# An antibody Fv against a bacterial CaMKII association-domain protein

Target sequence: MNSTDTAAIEALFDRWNASLQTGDPKAVVKNYAERSILLPTVSNVPRLTAEEKEDYFVHFLTNEPSGVIDMRQITMNGDLAIDSGLYTFTFGKTGQKVKARYSFAYQNIDGEWLIVSHHSSAMPEAE

Starting Fv: VH: QVQLVQSGAEVKKPGSSVKVSCKASGGSFTSSIIHWVRQAPGQGLEWIGRIIISYDYTNYNQKFKGRATITADKSTSTAYMELSSLRSEDTAVYYCARLDFRGGYIYFYWGQGTLVTVSS VL: QIQLTQSPSSLSASVGDRVTITCSASSSGMLAYWYQQKPGKAPKAWIYYTSNLASGVPSRFSGSGSGTDYTLTISSLQPEDFATYYCQQLYAGRLTFGGGTKVEIK

Backbone model:
Amino acid sequence: MNSTDTAAIEALFDRWNASLQTGDPKAVVKNYAERSILLPTVSNVPRLTAEEKEDYFVHFLTNEPSGVIDMRQITMNGDLAIDSGLYTFTFGKTGQKVKARYSFAYQNIDGEWLIVSHHSSAMPEAE
Amino acid sequence: QVQLVQSGAEVKKPGSSVKVSCKASGGSFTSSIIHWVRQAPGQGLEWIGRIIISYDYTNYNQKFKGRATITADKSTSTAYMELSSLRSEDTAVYYCARLDFRGGYIYFYWGQGTLVTVSS
Amino acid sequence: QIQLTQSPSSLSASVGDRVTITCSASSSGMLAYWYQQKPGKAPKAWIYYTSNLASGVPSRFSGSGSGTDYTLTISSLQPEDFATYYCQQLYAGRLTFGGGTKVEIK
């Protein structure tokens, strides 16, 4: 896998994380394909529609989140890419840091990489 | 294509208020965010606050909380920043800046600036 | 609350010199924006998303960085490049600006 190819997929997390900094849930939802799923860490409810994803981010953004990738592995095949690993969120509201496991699945749709599946889960072991 | 046109320069007395307007054209006004920034003579840039127009959500730099009020009128595509209890230290050029998120990028478009002079 | 430390605050350079300006953030994970401002004029968008040149910006300008440290580089300084440069970041819906770097003729 070329460093240029993975650099393009790495930039998609930066795009998603930057959209959090707007403070606008609608901006965050623009990273997701029309047909896509969000499986968030702290909600039992899968988010399938734009409105359902927006609802999640209305609440999530109140914490002033900013993420950093701790470890990642990227796999690409044509118009599909998967970025999986660990990330840490700092919440500006409280100063709290929360580590989680993630997978982003992307599809290139009309020249734009969009999230088709985003899964985030808590670390299972106590620290 | 995105343009922001601000109201003209103003001269104000200490203790009064000023309301600067920022009219947007191009792009979708209701889906954008308008920031307000100022620059005192010979000084750097200072963030005042912003409005997320679709939600009517505002946030302010704590320095200006209680004195600054940011609003928007969707029908005229115009944002406003009102600063009350003016002091000589509020003499500055006031800018609006529109944040648009499109094509995977965050873009900032700036108005031309509005000079506000506060003098006795 | 993010703080941006911009270095140097001023520099003196000759036409043709390579110039590097740094911007250090108090928190990581941010993207940088750069502006050029000439005396008596509004700031102009120069670099967005750390490394993308705004429309009309000459290719002698480049931006780079990640985490907390970001740079603006002019590979061969030209007479029209003498100006003040500001970095900016967006965090939690808030804008923060560096203190500026004045680039002057030697």

The target was a bacterial protein containing a calcium/calmodulin-dependent protein kinase II (CaMKII) association domain. The starting Fv sat over its mostly helical stretch from A18 to K30, also reaching E54 and V58 in a helix, E64 in a loop and S66 in a strand.

Binder residues are marked HC (heavy chain) or LC (light chain), and target residues carry no prefix. Numbering is sequential along each chain. Every structure and effect on binding described here was computed rather than measured. Each mutant was made from, and compared with, the baseline, meaning the best design up to that point.

## Light-chain loops near Q21 and S66

LC Y91L replaced a CDR-L3 tyrosine that rested against S66. Introducing it greatly decreased predicted affinity. The mutant could not be placed reliably on the target, so its contacts offered no explanation, though leucine may have been a poor substitute for the flat ring and its hydroxyl. The tyrosine stayed.

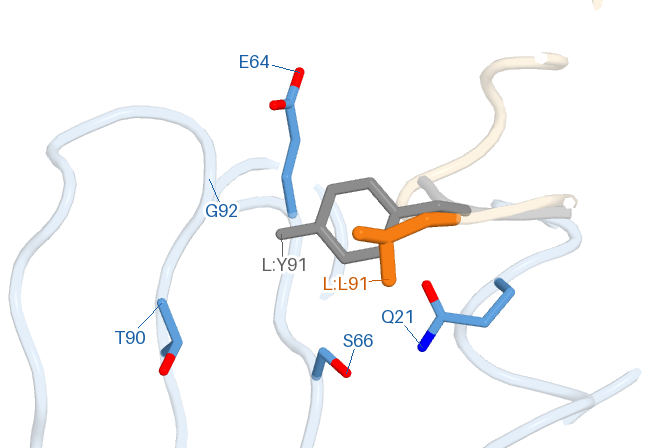
LC Y91L, with the old side chain in gray, the new one in orange, and target Q21, E64, S66, T90 and G92 in blue. In every panel, a dashed line is a polar contact in that particular model; the description keeps to bonds found in a majority of the models.

LC M30G removed a CDR-L1 side chain that only grazed S66. The change was predicted to raise binding greatly, and the mutant became the baseline. Glycine made no lasting contact itself, but LC L31 now met A18 and Q21, and HC I33 reached D24. Meanwhile HC I52 left G23, LC Y91 stopped packing against S66, and HC F101 lost its backbone hydrogen bond to K30. Less bulk or a more flexible backbone probably let the Fv settle differently.

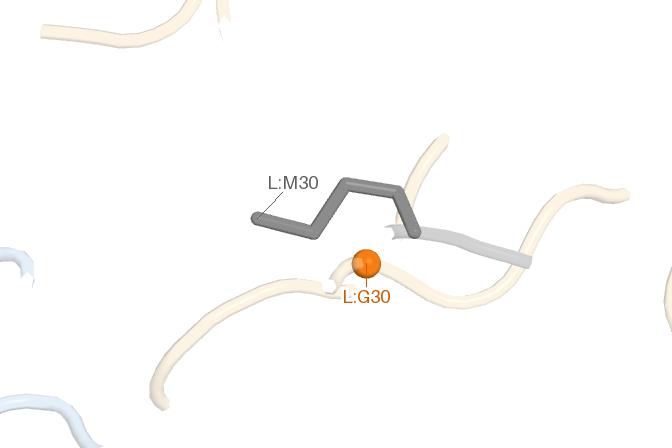
LC M30G, with the old binder laid onto the new pose and no target residue near enough to draw.

LC L31R and LC A92N came together. The leucine lay against A18 and Q21, while the alanine touched E64 and hydrogen-bonded to Q21 through its backbone. Modelled binding deteriorated sharply, and neither change was kept. No dependable bound structure emerged. Larger polar side chains may have crowded the surface around Q21, but neither change could be blamed individually.

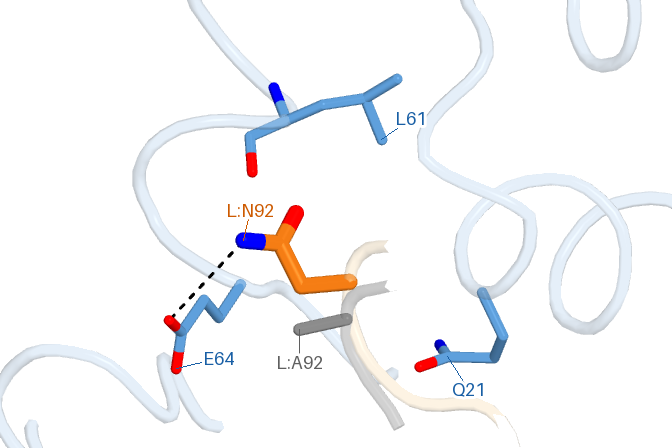
LC A92N with target Q21, L61 and E64.

## The R15 and S66 sides of the site

HC G104Q added a side chain where CDR-H3 just brushed R15. It pushed predicted binding essentially nowhere, and the baseline stood. Glutamine packed against R15, while HC I106 left T22 and LC Y91 lost a hydrogen bond to the E64 backbone. The gain and the losses may have cancelled.

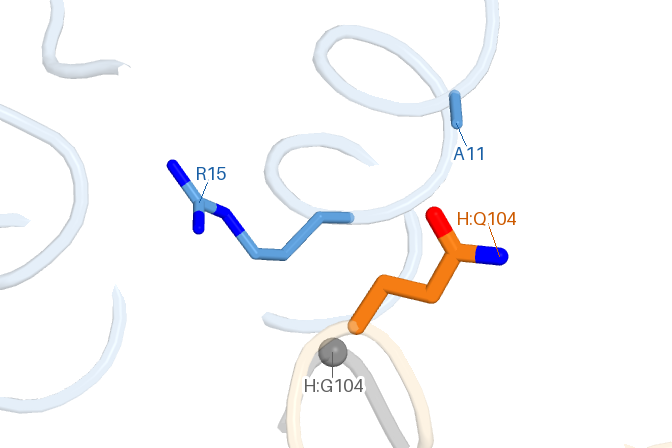
HC G104Q with target A11 and R15.

LC G29L was paired with LC Y91S. In the baseline, the glycine backbone hydrogen-bonded to S66, and the tyrosine lay against G92 and hydrogen-bonded to the backbones of E64 and G92. If tested, this mutant would be expected to fall far behind the baseline, and it was set aside. Leucine touched S66 and T90 without the backbone bond, and serine only skimmed Q21. Losing the tyrosine was a plausible cause, given LC Y91L, although LC G29L could have contributed.

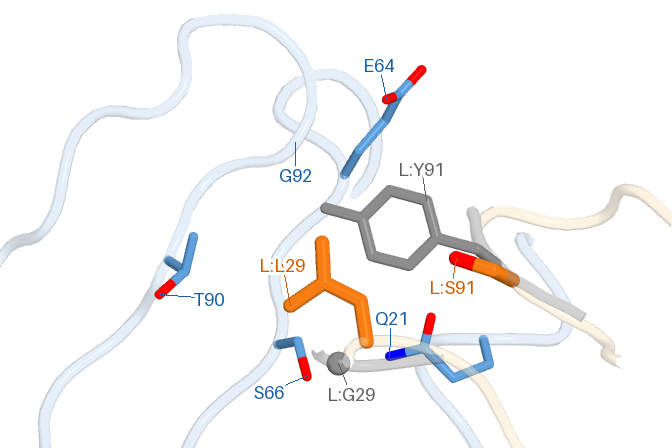
LC Y91S and LC G29L with target Q21, E64, S66, T90 and G92.

HC S54H and HC G104W changed a CDR-H2 serine that contacted K26 and the glycine beside R15. Introducing both increased predicted affinity, and both entered the baseline. Histidine kept the K26 contact, while tryptophan spread across R15, K30, N31, E112 and L114. HC Y55 lost contact with K26, HC F101 left S19, and LC Y91 lost its bond to E64. The broad indole probably suited L114 and the aliphatic stems of the charged residues, though the pairing left the credit undivided.

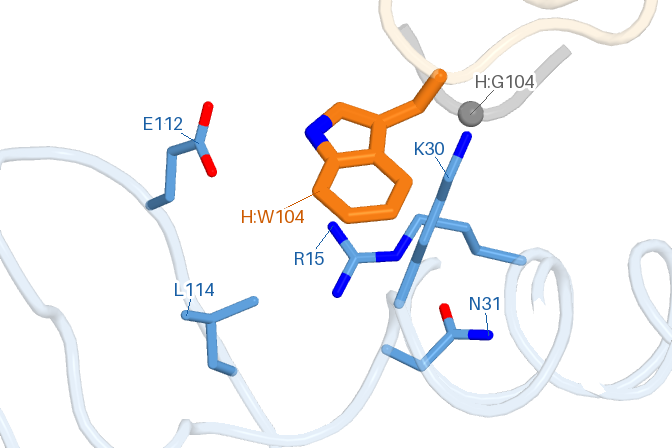
HC G104W with target R15, K30, N31, E112 and L114.

LC S28D put a negative charge at a CDR-L1 position in marginal contact with S66. It was predicted to leave binding about the same and was not carried forward. Aspartate stayed just as peripheral, which probably explained the tolerance. A new backbone hydrogen bond from HC G103 to K30 brought no evident benefit.

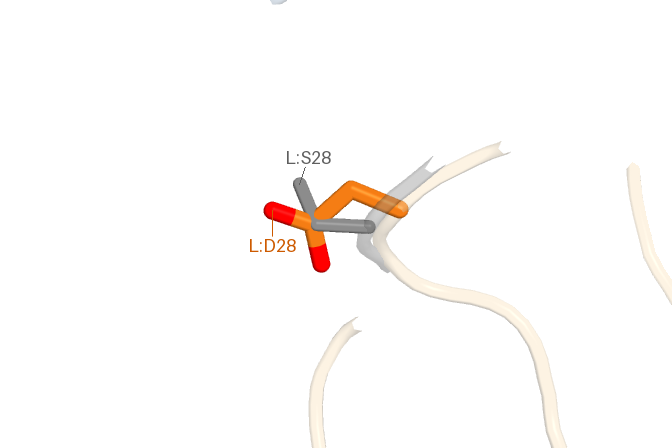
LC S28D, with no target residue near enough to draw.

LC Y91D replaced a tyrosine that by now touched Q21, E64, S66 and G92 only lightly. Computed binding deteriorated, and the tyrosine was retained. Aspartate kept just a faint contact with Q21, and the bond from HC G103 to K30 appeared again. Together with the leucine and serine mutants, this suggested that the large ring filled space or supported the loop even when its direct contacts were light.

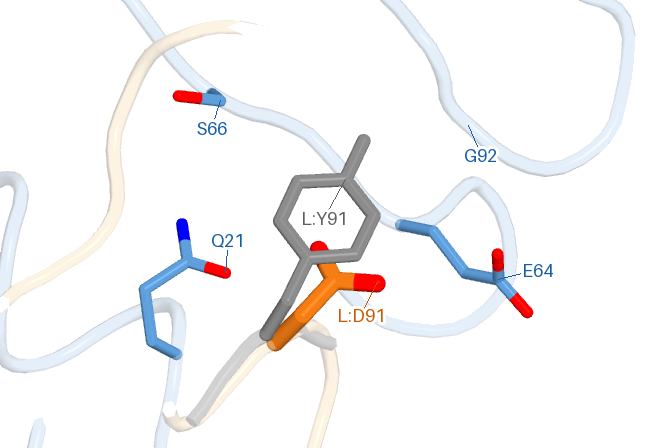
LC Y91D with target Q21, E64, S66 and G92.

## Heavy-chain loops from T22 to N31

HC I33H altered a CDR-H1 residue that sat against T22 and D24. It pushed predicted binding upward and joined the baseline. Histidine preserved both contacts and added a hydrogen bond to D24. Elsewhere, HC R50 bonded to the T22 backbone and LC A92 formed a backbone-to-backbone bond with Q21, while HC L99 left T22 and HC I106 left A18. A ring able to donate a hydrogen bond probably matched the D24 carboxylate better than a hydrocarbon did.

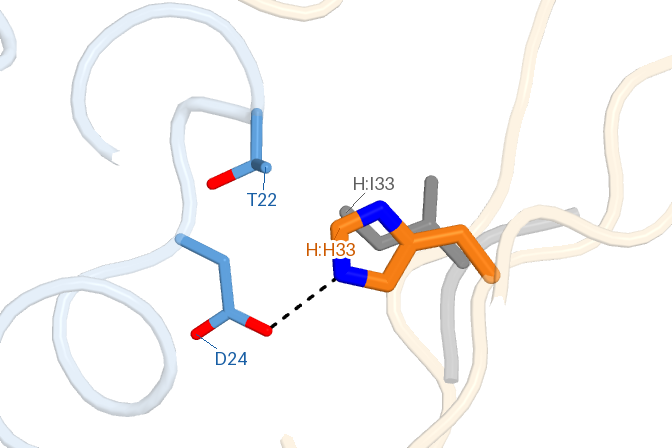
HC I33H with target T22 and D24.

HC Y55S and HC W104L exchanged two aromatic residues. The tyrosine lay against P25, K26 and E54 and hydrogen-bonded to E54, while the tryptophan covered R15, K30, N31, E112 and L114. The mutant was predicted to come out behind the baseline and was dropped. Serine had no stable contact, and leucine reached only R15. HC H54 gained packing against D24 and HC F101 against T22, but LC R94 lost a salt bridge to E64. Reduced aromatic coverage was the likely cost, with each change's share unknown.

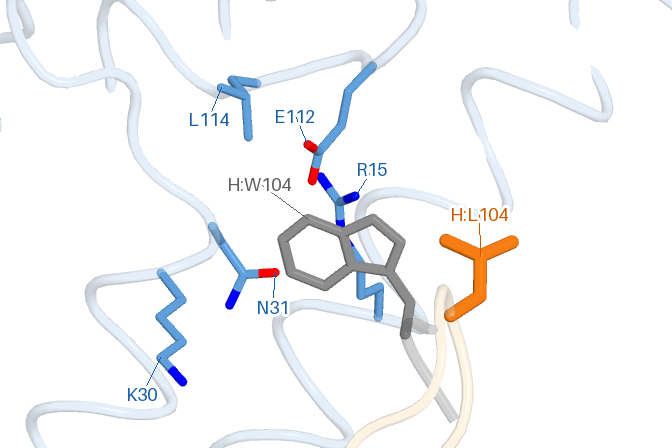
HC W104L with target R15, K30, N31, E112 and L114.

## The helix bearing R15 and A18

LC Y49W enlarged a CDR-L2 ring that leaned on A18. Introducing it left predicted affinity essentially unchanged, so the baseline kept tyrosine. Tryptophan made the same contact, its extra surface apparently finding nothing more to cover.

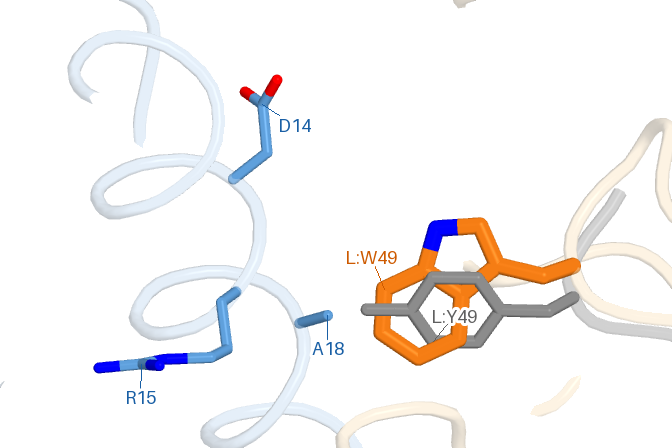
LC Y49W with target D14, R15 and A18.

HC W104E placed an acid where tryptophan spanned R15, K30, N31, E112 and L114. It was predicted to lower binding greatly and was not kept. Glutamate contacted only R15, and HC I106 shifted from T22 to A18. Despite the basic residues nearby, no salt bridge appeared. Lost coverage, perhaps compounded by repulsion from E112, was the likely reason.

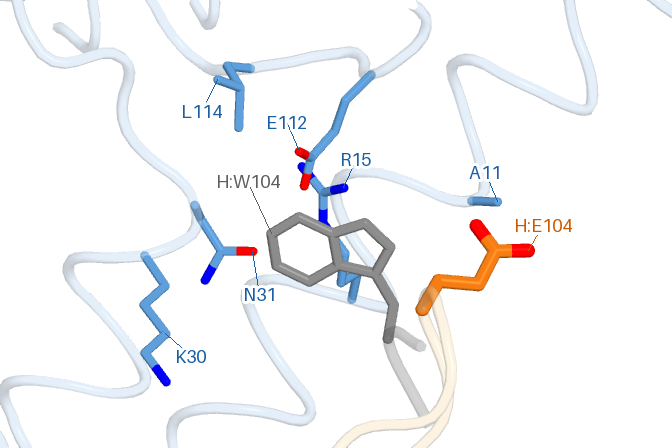
HC W104E with target A11, R15, K30, N31, E112 and L114.

## The target loops at E64 and D24

LC R94N replaced the CDR-L3 arginine that formed the salt bridge with E64. Modelled binding remained comparable, and the baseline was unchanged. Asparagine made no persistent contact, implying that the bridge contributed little, as often happens when water competes for surface charges.

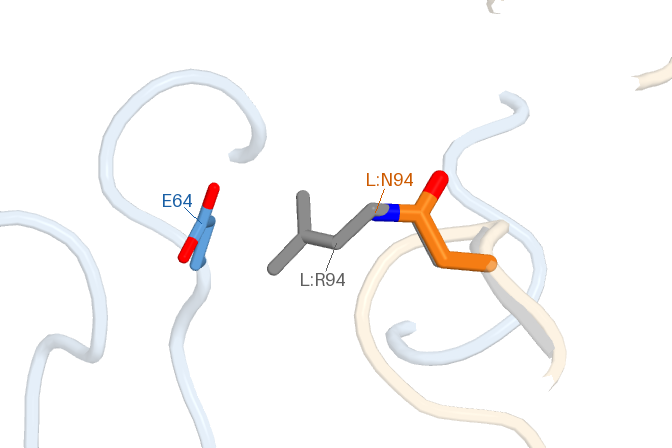
LC R94N with target E64.

HC I52A shortened a CDR-H2 side chain that packed against D24. It pushed predicted binding downward, so isoleucine stayed. Alanine had no steady hold on the target, and HC H54 lost a hydrogen bond to D24. The isoleucine probably both supplied packing and helped position the nearby histidine.

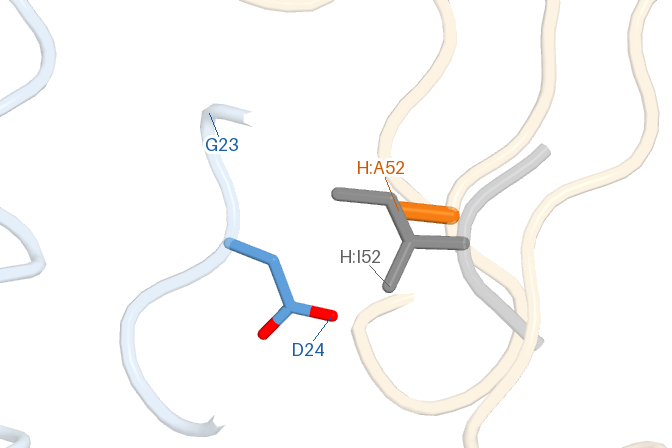
HC I52A with target G23 and D24.

## The whole interface

The best design carried LC M30G, HC I33H, HC S54H and HC G104W, and was predicted to bind far better than the starting Fv.

Final Fv: VH: QVQLVQSGAEVKKPGSSVKVSCKASGGSFTSSHIHWVRQAPGQGLEWIGRIIIHYDYTNYNQKFKGRATITADKSTSTAYMELSSLRSEDTAVYYCARLDFRGWYIYFYWGQGTLVTVSS VL: QIQLTQSPSSLSASVGDRVTITCSASSSGGLAYWYQQKPGKAPKAWIYYTSNLASGVPSRFSGSGSGTDYTLTISSLQPEDFATYYCQQLYAGRLTFGGGTKVEIK

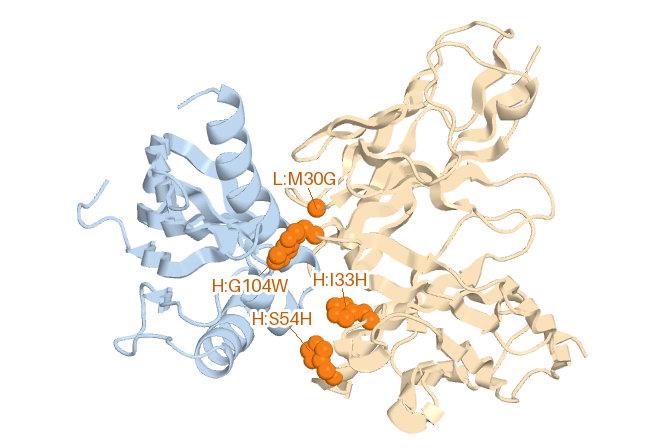
The final complex, with the target in pale blue, the binder in pale orange, and side chains that differ from the start as orange spheres.

At the centre of the site, the predictions favored close packing combined with hydrogen bonds from Q21 to D24. HC H33 and HC H54 bonded to D24 beside the bulky, hydrophobic HC I52. HC R50 held the T22 backbone, and the backbones of LC A92 and LC G93 held Q21. Around this centre, the favored design had large aromatics at HC 104 and HC 55, tyrosine at LC 91, leucine at LC 31 against A18, and glycine at LC 30.

The predictions argued against smaller side chains at LC 91, alanine at HC 52 and an acid at HC 104. On the evidence of paired changes only, they also disfavored shrinking HC 55 and HC 104 together, or placing larger polar residues at LC 31 and LC 92. They were indifferent to the changes tried at LC 28, LC 49 and LC 94, which suggested some freedom at those positions.